The target was a bacterial phosphoesterase. The site covered a helix, neighboring loops and several strands, including a strand edge open to backbone hydrogen bonding.

Target sequence: MKKIGVISDTHLSESGKRGIPERVFDYFRGVDFILHAGDFTSRRAINDLQVIAPVIGVRGNNDPAHLELPRSRRIGVEGVVIGLCHGDRGESLHQKPLGQFAGNNSTAANALSLFQFEDDIDCLIFGHSHNPLVAWHRHNGRQILFLNPGSPTDKRFGPYFGCALLTIEGDRIEPQLWTW

Starting nanobody (VHH): QVQLVESGGGVVQPGRSLRLSCAASGSISSGYYIGWYRQAPGKQRELVASISIGSGSTNYADSVKGRFTISRDNSKNTMYLQMNSLKPEDTAVYYCYAPPAPEGYEYINLDYEYWGQGTQVTVSS

Residues are numbered sequentially along each chain, not by an antibody scheme. All structures and effects on binding were predicted by computer rather than measured. Each design was built from, and compared with, the best so far, called the incumbent.

## Design 1: Positions 59 and 108

N59Q and I108L came first. Binder Asn59, in CDR2, had hydrogen-bonded to target Asn47 and Gln50, while Ile108, in CDR3, paired its backbone with target Arg74 and Gly76.

The changes were predicted to destabilize the complex severely, and no reliable pose emerged. A longer amide or differently branched side chain may have fitted poorly, although each change preserved chemical character.

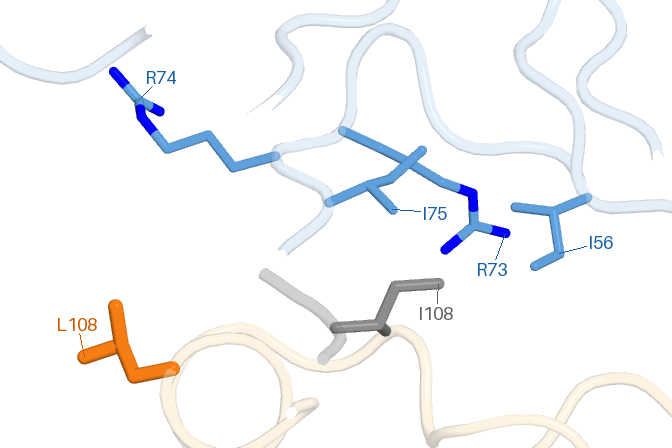
I108L on the earlier pose near target Ile56, Arg73, Arg74 and Ile75, with the old side chain gray, the new orange and the target blue. Throughout, dashed lines are the polar contacts of just the one model drawn; the description keeps to bonds found in a majority of the models.

## Design 2: Positions 32, 50 and 97

Y32N, S50N and Y97G altered binder tyrosines resting on target Arg73 and Pro54, respectively, and a serine hydrogen-bonded to target Gln50.

Computed binding went down sharply, leaving the pose uncertain. Losing aromatic packing surface was one plausible cause.

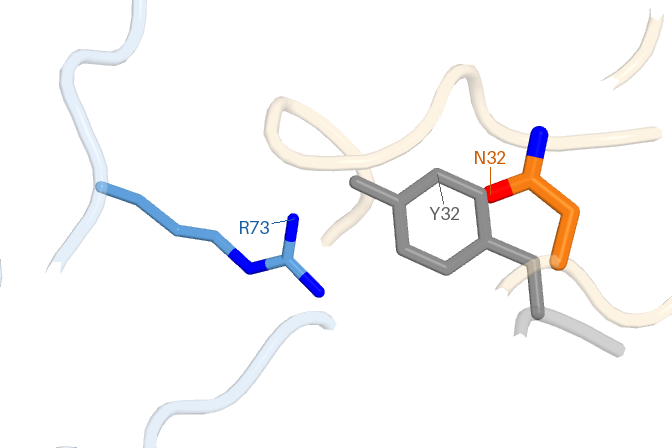
Y32N on the earlier pose, beside target Arg73.

## Design 3: Positions 108, 110 and 113

This design combined I108T, L110I and E113Y. Like Ile108, binder Leu110 paired with the target strand, and its side chain lay against target Phe33, Ile56, Ile75 and Val77. Binder Glu113 had no persistent contact.

The combination was predicted to diminish binding and could not be placed with confidence. That hydrophobic patch may have been sensitive to side-chain shape.

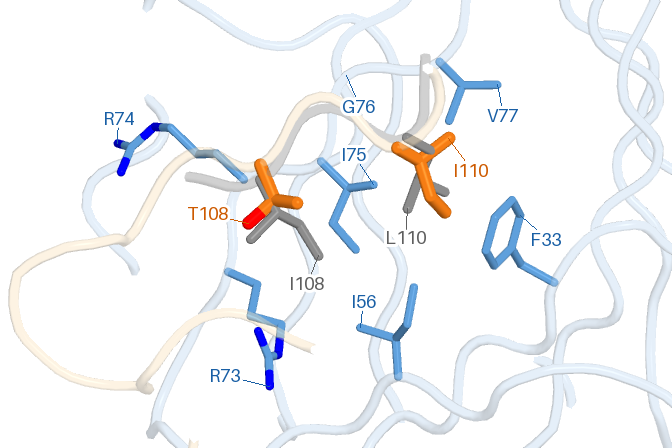
L110I and I108T near target Phe33, Ile56 and Arg73 through Val77.

## Design 4: Positions 106, 109 and 113

E106D, N109V and E113P all lay in CDR3. Binder Glu106 had formed a salt bridge with target Arg73 and a backbone bond with Arg74. Binder Asn109 touched target Gly76, and Glu113 lacked a regular partner.

A large drop in computed binding followed, with no dependable pose. The shorter aspartate may have missed the arginine, or proline may have distorted the loop.

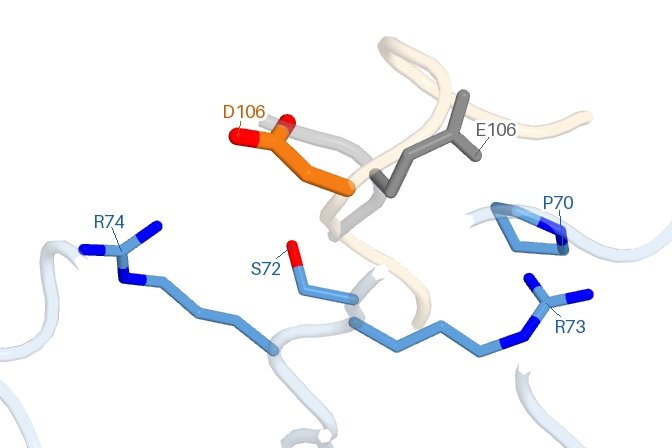
E106D beside target Pro70, Ser72, Arg73 and Arg74.

## Design 5: Positions 31 and 110

G31T replaced a CDR1 glycine that grazed target Glu68, and L110D replaced the leucine on the hydrophobic patch.

The pair was predicted to destabilize the complex greatly, and its geometry was unresolved. Burying a carboxylate among nonpolar residues is costly, making Asp110 the likelier cause.

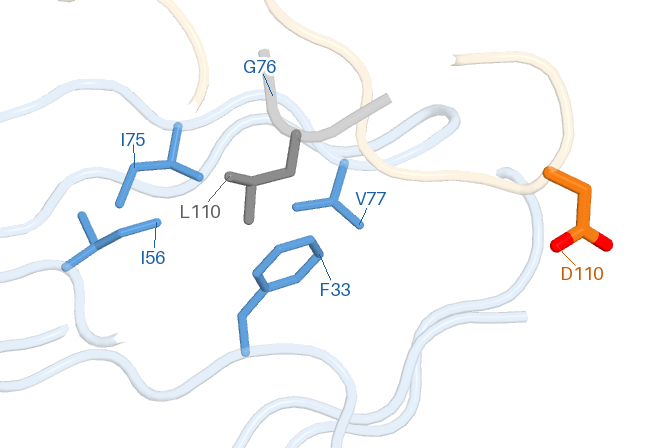
L110D on the earlier pose, near target Phe33, Ile56, Ile75 and Val77.

## Design 6: Positions 32, 50 and 111

Y32R and S50A revisited the binder's contacts with target Arg73 and Gln50. D111G removed a side chain from a residue that touched target Val77 and hydrogen-bonded to the Glu78 backbone.

Computed binding fell steeply, and no convincing arrangement appeared. Arg32 may have repelled target Arg73, while Ala50 lacked serine's hydrogen-bonding hydroxyl.

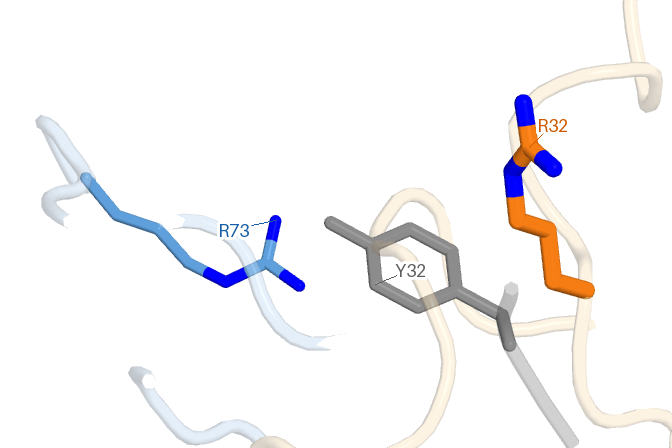
Y32R on the earlier pose, next to target Arg73.

## Design 7: Positions 55 and 101

S55E and A101Y enlarged small binder residues. Ser55 had only brushed target Arg43 and Glu68, and Ala101 made no lasting contact.

Together they were predicted to boost binding, and this design became the incumbent. Glu55 formed a salt bridge with target Arg43 and touched His66. Tyr101 hydrogen-bonded to the backbone of target Glu68 and lay against Leu69, Pro70 and Arg73. Either or both probably helped by reaching underused surface.

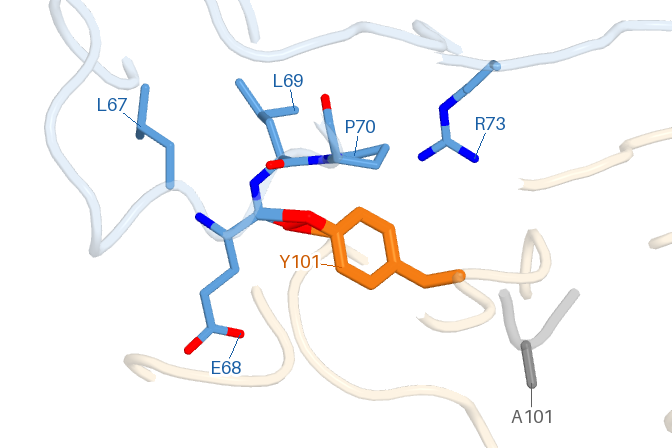
A101Y near target Leu67 through Pro70 and Arg73, with the old binder laid onto the new pose.

## Design 8: Positions 50, 110 and 111

Next came S50G, L110H and D111H. Binder Ser50 still bonded to target Gln50, Leu110 occupied the hydrophobic patch, and Asp111 contacted target Val77 and Glu78.

Predicted binding was greatly diminished, without a trustworthy pose. Polar histidine probably suited the patch poorly, though the other changes could also have contributed.

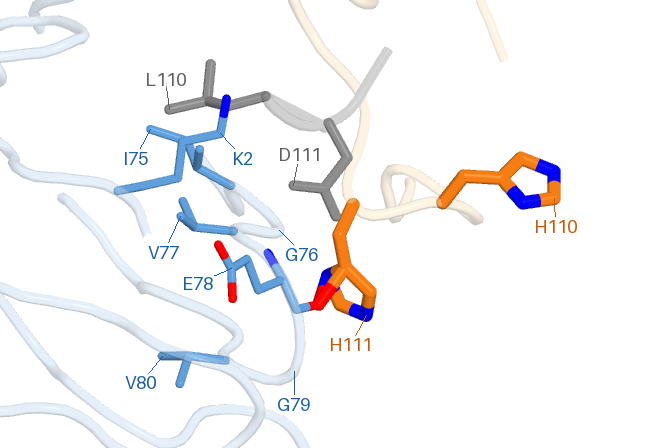
D111H and L110H near target Lys2 and Ile75 through Val80.

## Design 9: Positions 33, 52 and 107

Y33N, S52D and Y107Q spanned the CDRs. Binder Tyr33 had leaned on target Ile46 and Gln50 and bonded to the Val55 backbone. Ser52 now skimmed target Arg43, and Tyr107 covered target Arg74 and Gly76.

Computed binding went down. Asn33 hydrogen-bonded to target Asn47 and Gln50, Asp52 formed a salt bridge with Arg43, and Gln107 retained only Arg74. The new polar bonds apparently failed to offset lost aromatic packing and lapsed contacts elsewhere.

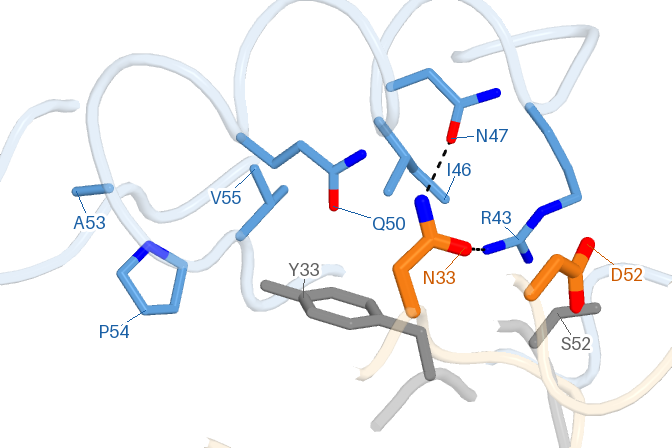
Y33N and S52D near target Arg43, Ile46, Asn47 and Gln50.

## Design 10: Position 59

N59Y alone replaced the binder asparagine hydrogen-bonded to target Asn47 and Gln50.

It was predicted to destabilize the complex. Tyr59 rested against target Asn47, Gln50 and Val51 without those bonds, suggesting that packing was an inadequate substitute in this pose.

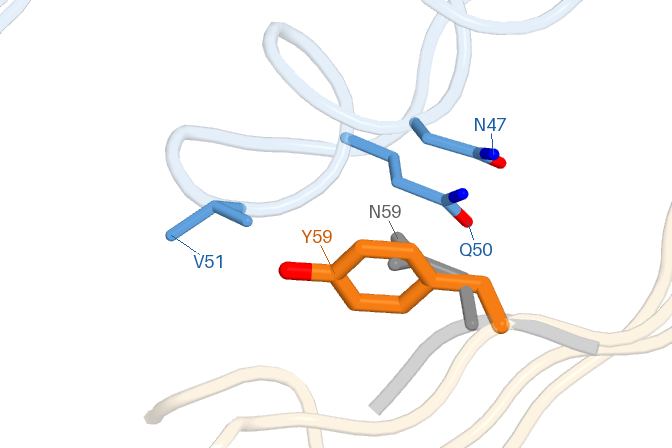
N59Y beside target Asn47, Gln50 and Val51.

## Design 11: Positions 33, 55 and 111

Y33T, E55N and D111R altered the binder's tyrosine on the target helix, its salt bridge to Arg43, and its aspartate beside target Val77 and Glu78.

The set was predicted to diminish binding drastically, with no credible placement. Several interactions were disturbed at once, so the cause remained unclear.

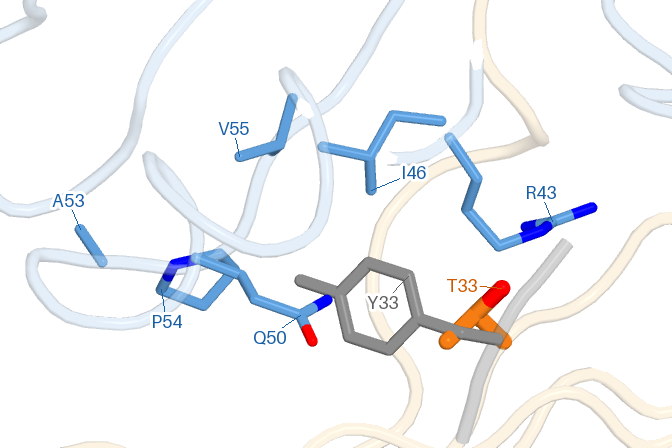
Y33T on the earlier pose, near target Arg43, Ile46, Gln50 and Val55.

## Design 12: Position 102

P102N exchanged a CDR3 proline that had no consistent target contact.

Computed binding went up, making this the incumbent. Asn102 lay against target Arg73 and hydrogen-bonded to it. A neutral amide can accept a bond from arginine, and removing proline may also have relaxed the loop.

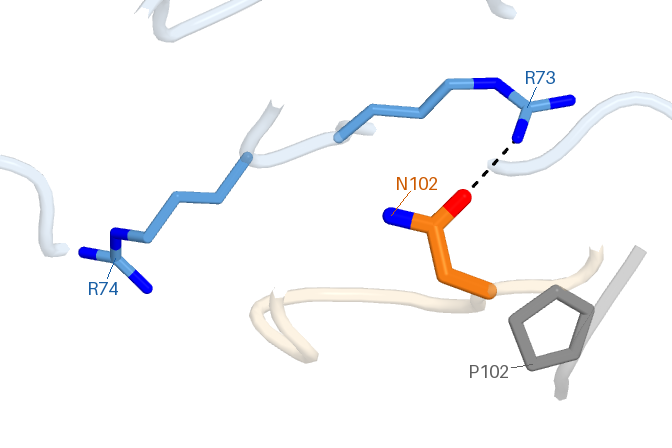
P102N beside target Arg73 and Arg74.

## Design 13: Positions 104 and 105

G104N and Y105L changed binder residues that lightly touched target Ser72 and Arg74, with Tyr105 also grazing Gln116.

The model predicted a less stable complex. Neither replacement held a contact. Such faint interactions hardly explained the result, though glycine may have helped the loop turn.

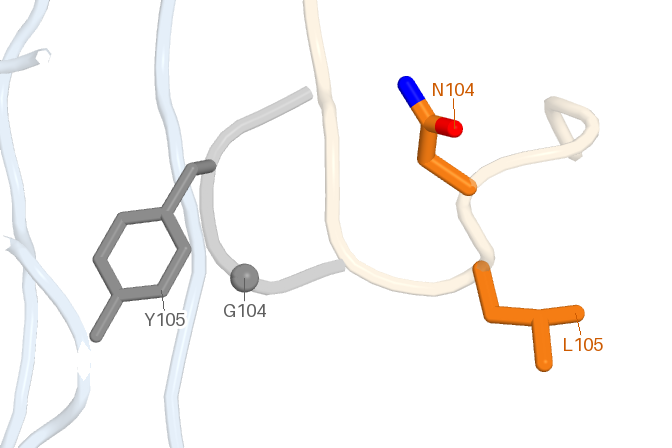
Y105L and G104N, with the old binder laid onto the new pose and no target residue close enough to draw.

## Design 14: Positions 57, 59 and 99

S57W, N59Y and P99F introduced aromatic rings. Binder Ser57 had marginal contact with target Arg43, Asn59 bonded to target Asn47 and Gln50, and Pro99 had no stable partner.

They were predicted to stabilize the complex, and all passed into the new incumbent. The pose shifted: Trp57 lay on target Arg43, Phe99 met target Phe33, Pro54 and Ile56, and Tyr59 only skimmed the helix. Binder Tyr33 traded its Ile46 and Val55 contacts for a hydrogen bond to Arg43. Since N59Y alone had lowered computed binding, the gain probably came from Trp57, Phe99 or the shift.

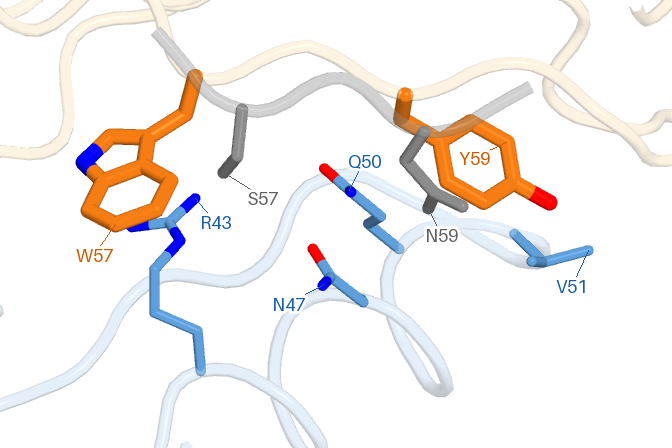
N59Y and S57W near target Arg43, Asn47, Gln50 and Val51.

## Design 15: Position 109

N109H changed a binder residue now in only glancing contact with target Gly76.

Computed binding dropped dramatically, and the pose became unreliable. The contacts did not explain this, but the ring may have disturbed the strand pairing on either side.

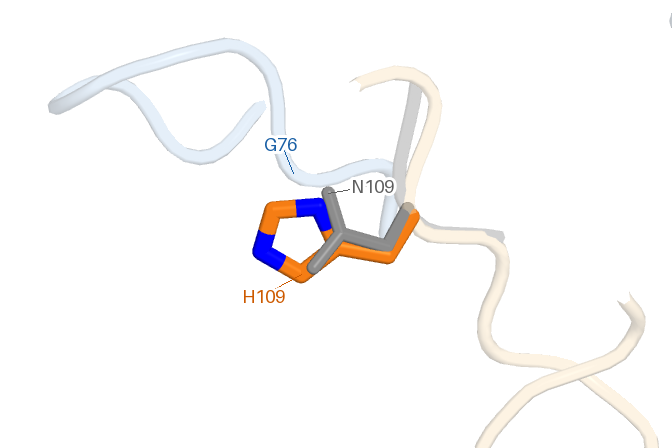
N109H beside target Gly76.

## Design 16: Position 102

N102D added negative charge to a binder residue that now sat loosely near target Glu68, Pro70 and Arg73.

The change was predicted to destabilize the complex strongly, leaving no well-defined pose. Repulsion from target Glu68 or nearby binder acids may have outweighed attraction to Arg73.

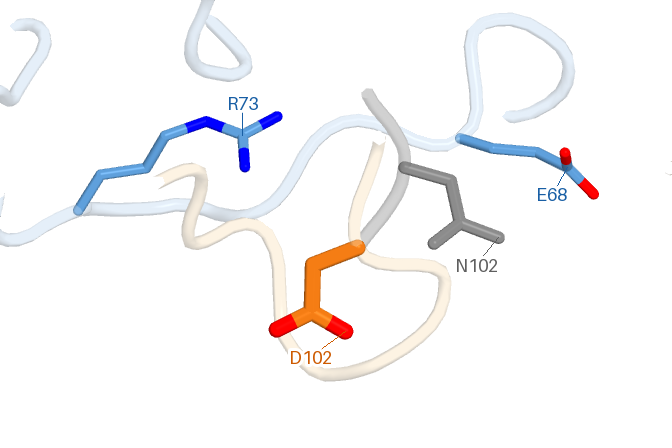
N102D on the earlier pose, near target Glu68 and Arg73.

## The resulting nanobody

Design 14 was the best overall, carrying S55E, S57W, N59Y, P99F, A101Y and P102N. Its interface was confidently modelled, and its computed binding far exceeded that of the start.

Final sequence: QVQLVESGGGVVQPGRSLRLSCAASGSISSGYYIGWYRQAPGKQRELVASISIGEGWTYYADSVKGRFTISRDNSKNTMYLQMNSLKPEDTAVYYCYAFPYNEGYEYINLDYEYWGQGTQVTVSS

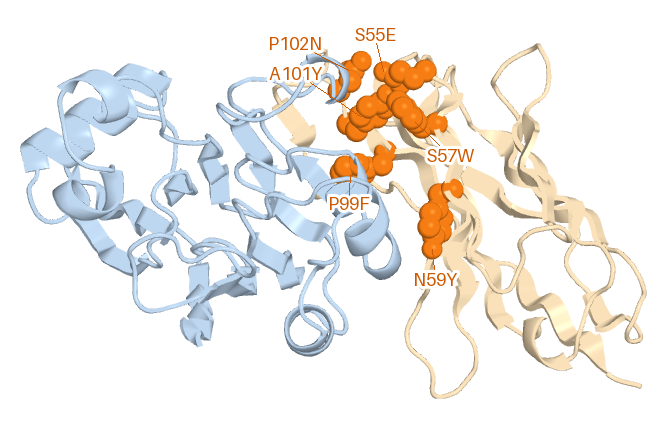
The final complex, with the target pale blue, the binder pale orange and side chains differing from the start as orange spheres.

## What the predictions favored

The predictions favored a CDR3 whose residues 106, 108 and 110 paired through their backbones with target Arg74 and Gly76. Binder Leu110 and Phe99 covered the hydrophobic patch around target Phe33 and Ile56, with Ile108, Tyr107 and Asp111 alongside. Binder Tyr33 and Trp57 engaged target Arg43, while framework Tyr37, Leu47 and Trp115 held the stretch from target Gln50 to Pro54.

Computed gains came from enlarging or replacing residues with little contact, often with aromatics, although positions 104, 105 and 109 showed that light contact did not guarantee tolerance. Position 102 favored a neutral amide, and 109 preferred asparagine to histidine. The value of binder Glu55 was uncertain, since it finished beside like-charged target Glu68 without its salt bridge.

The predictions argued against an acid at 102 and, from combined changes only, against polar residues at 110, removing contacting tyrosines or reshaping the strand-pairing segment.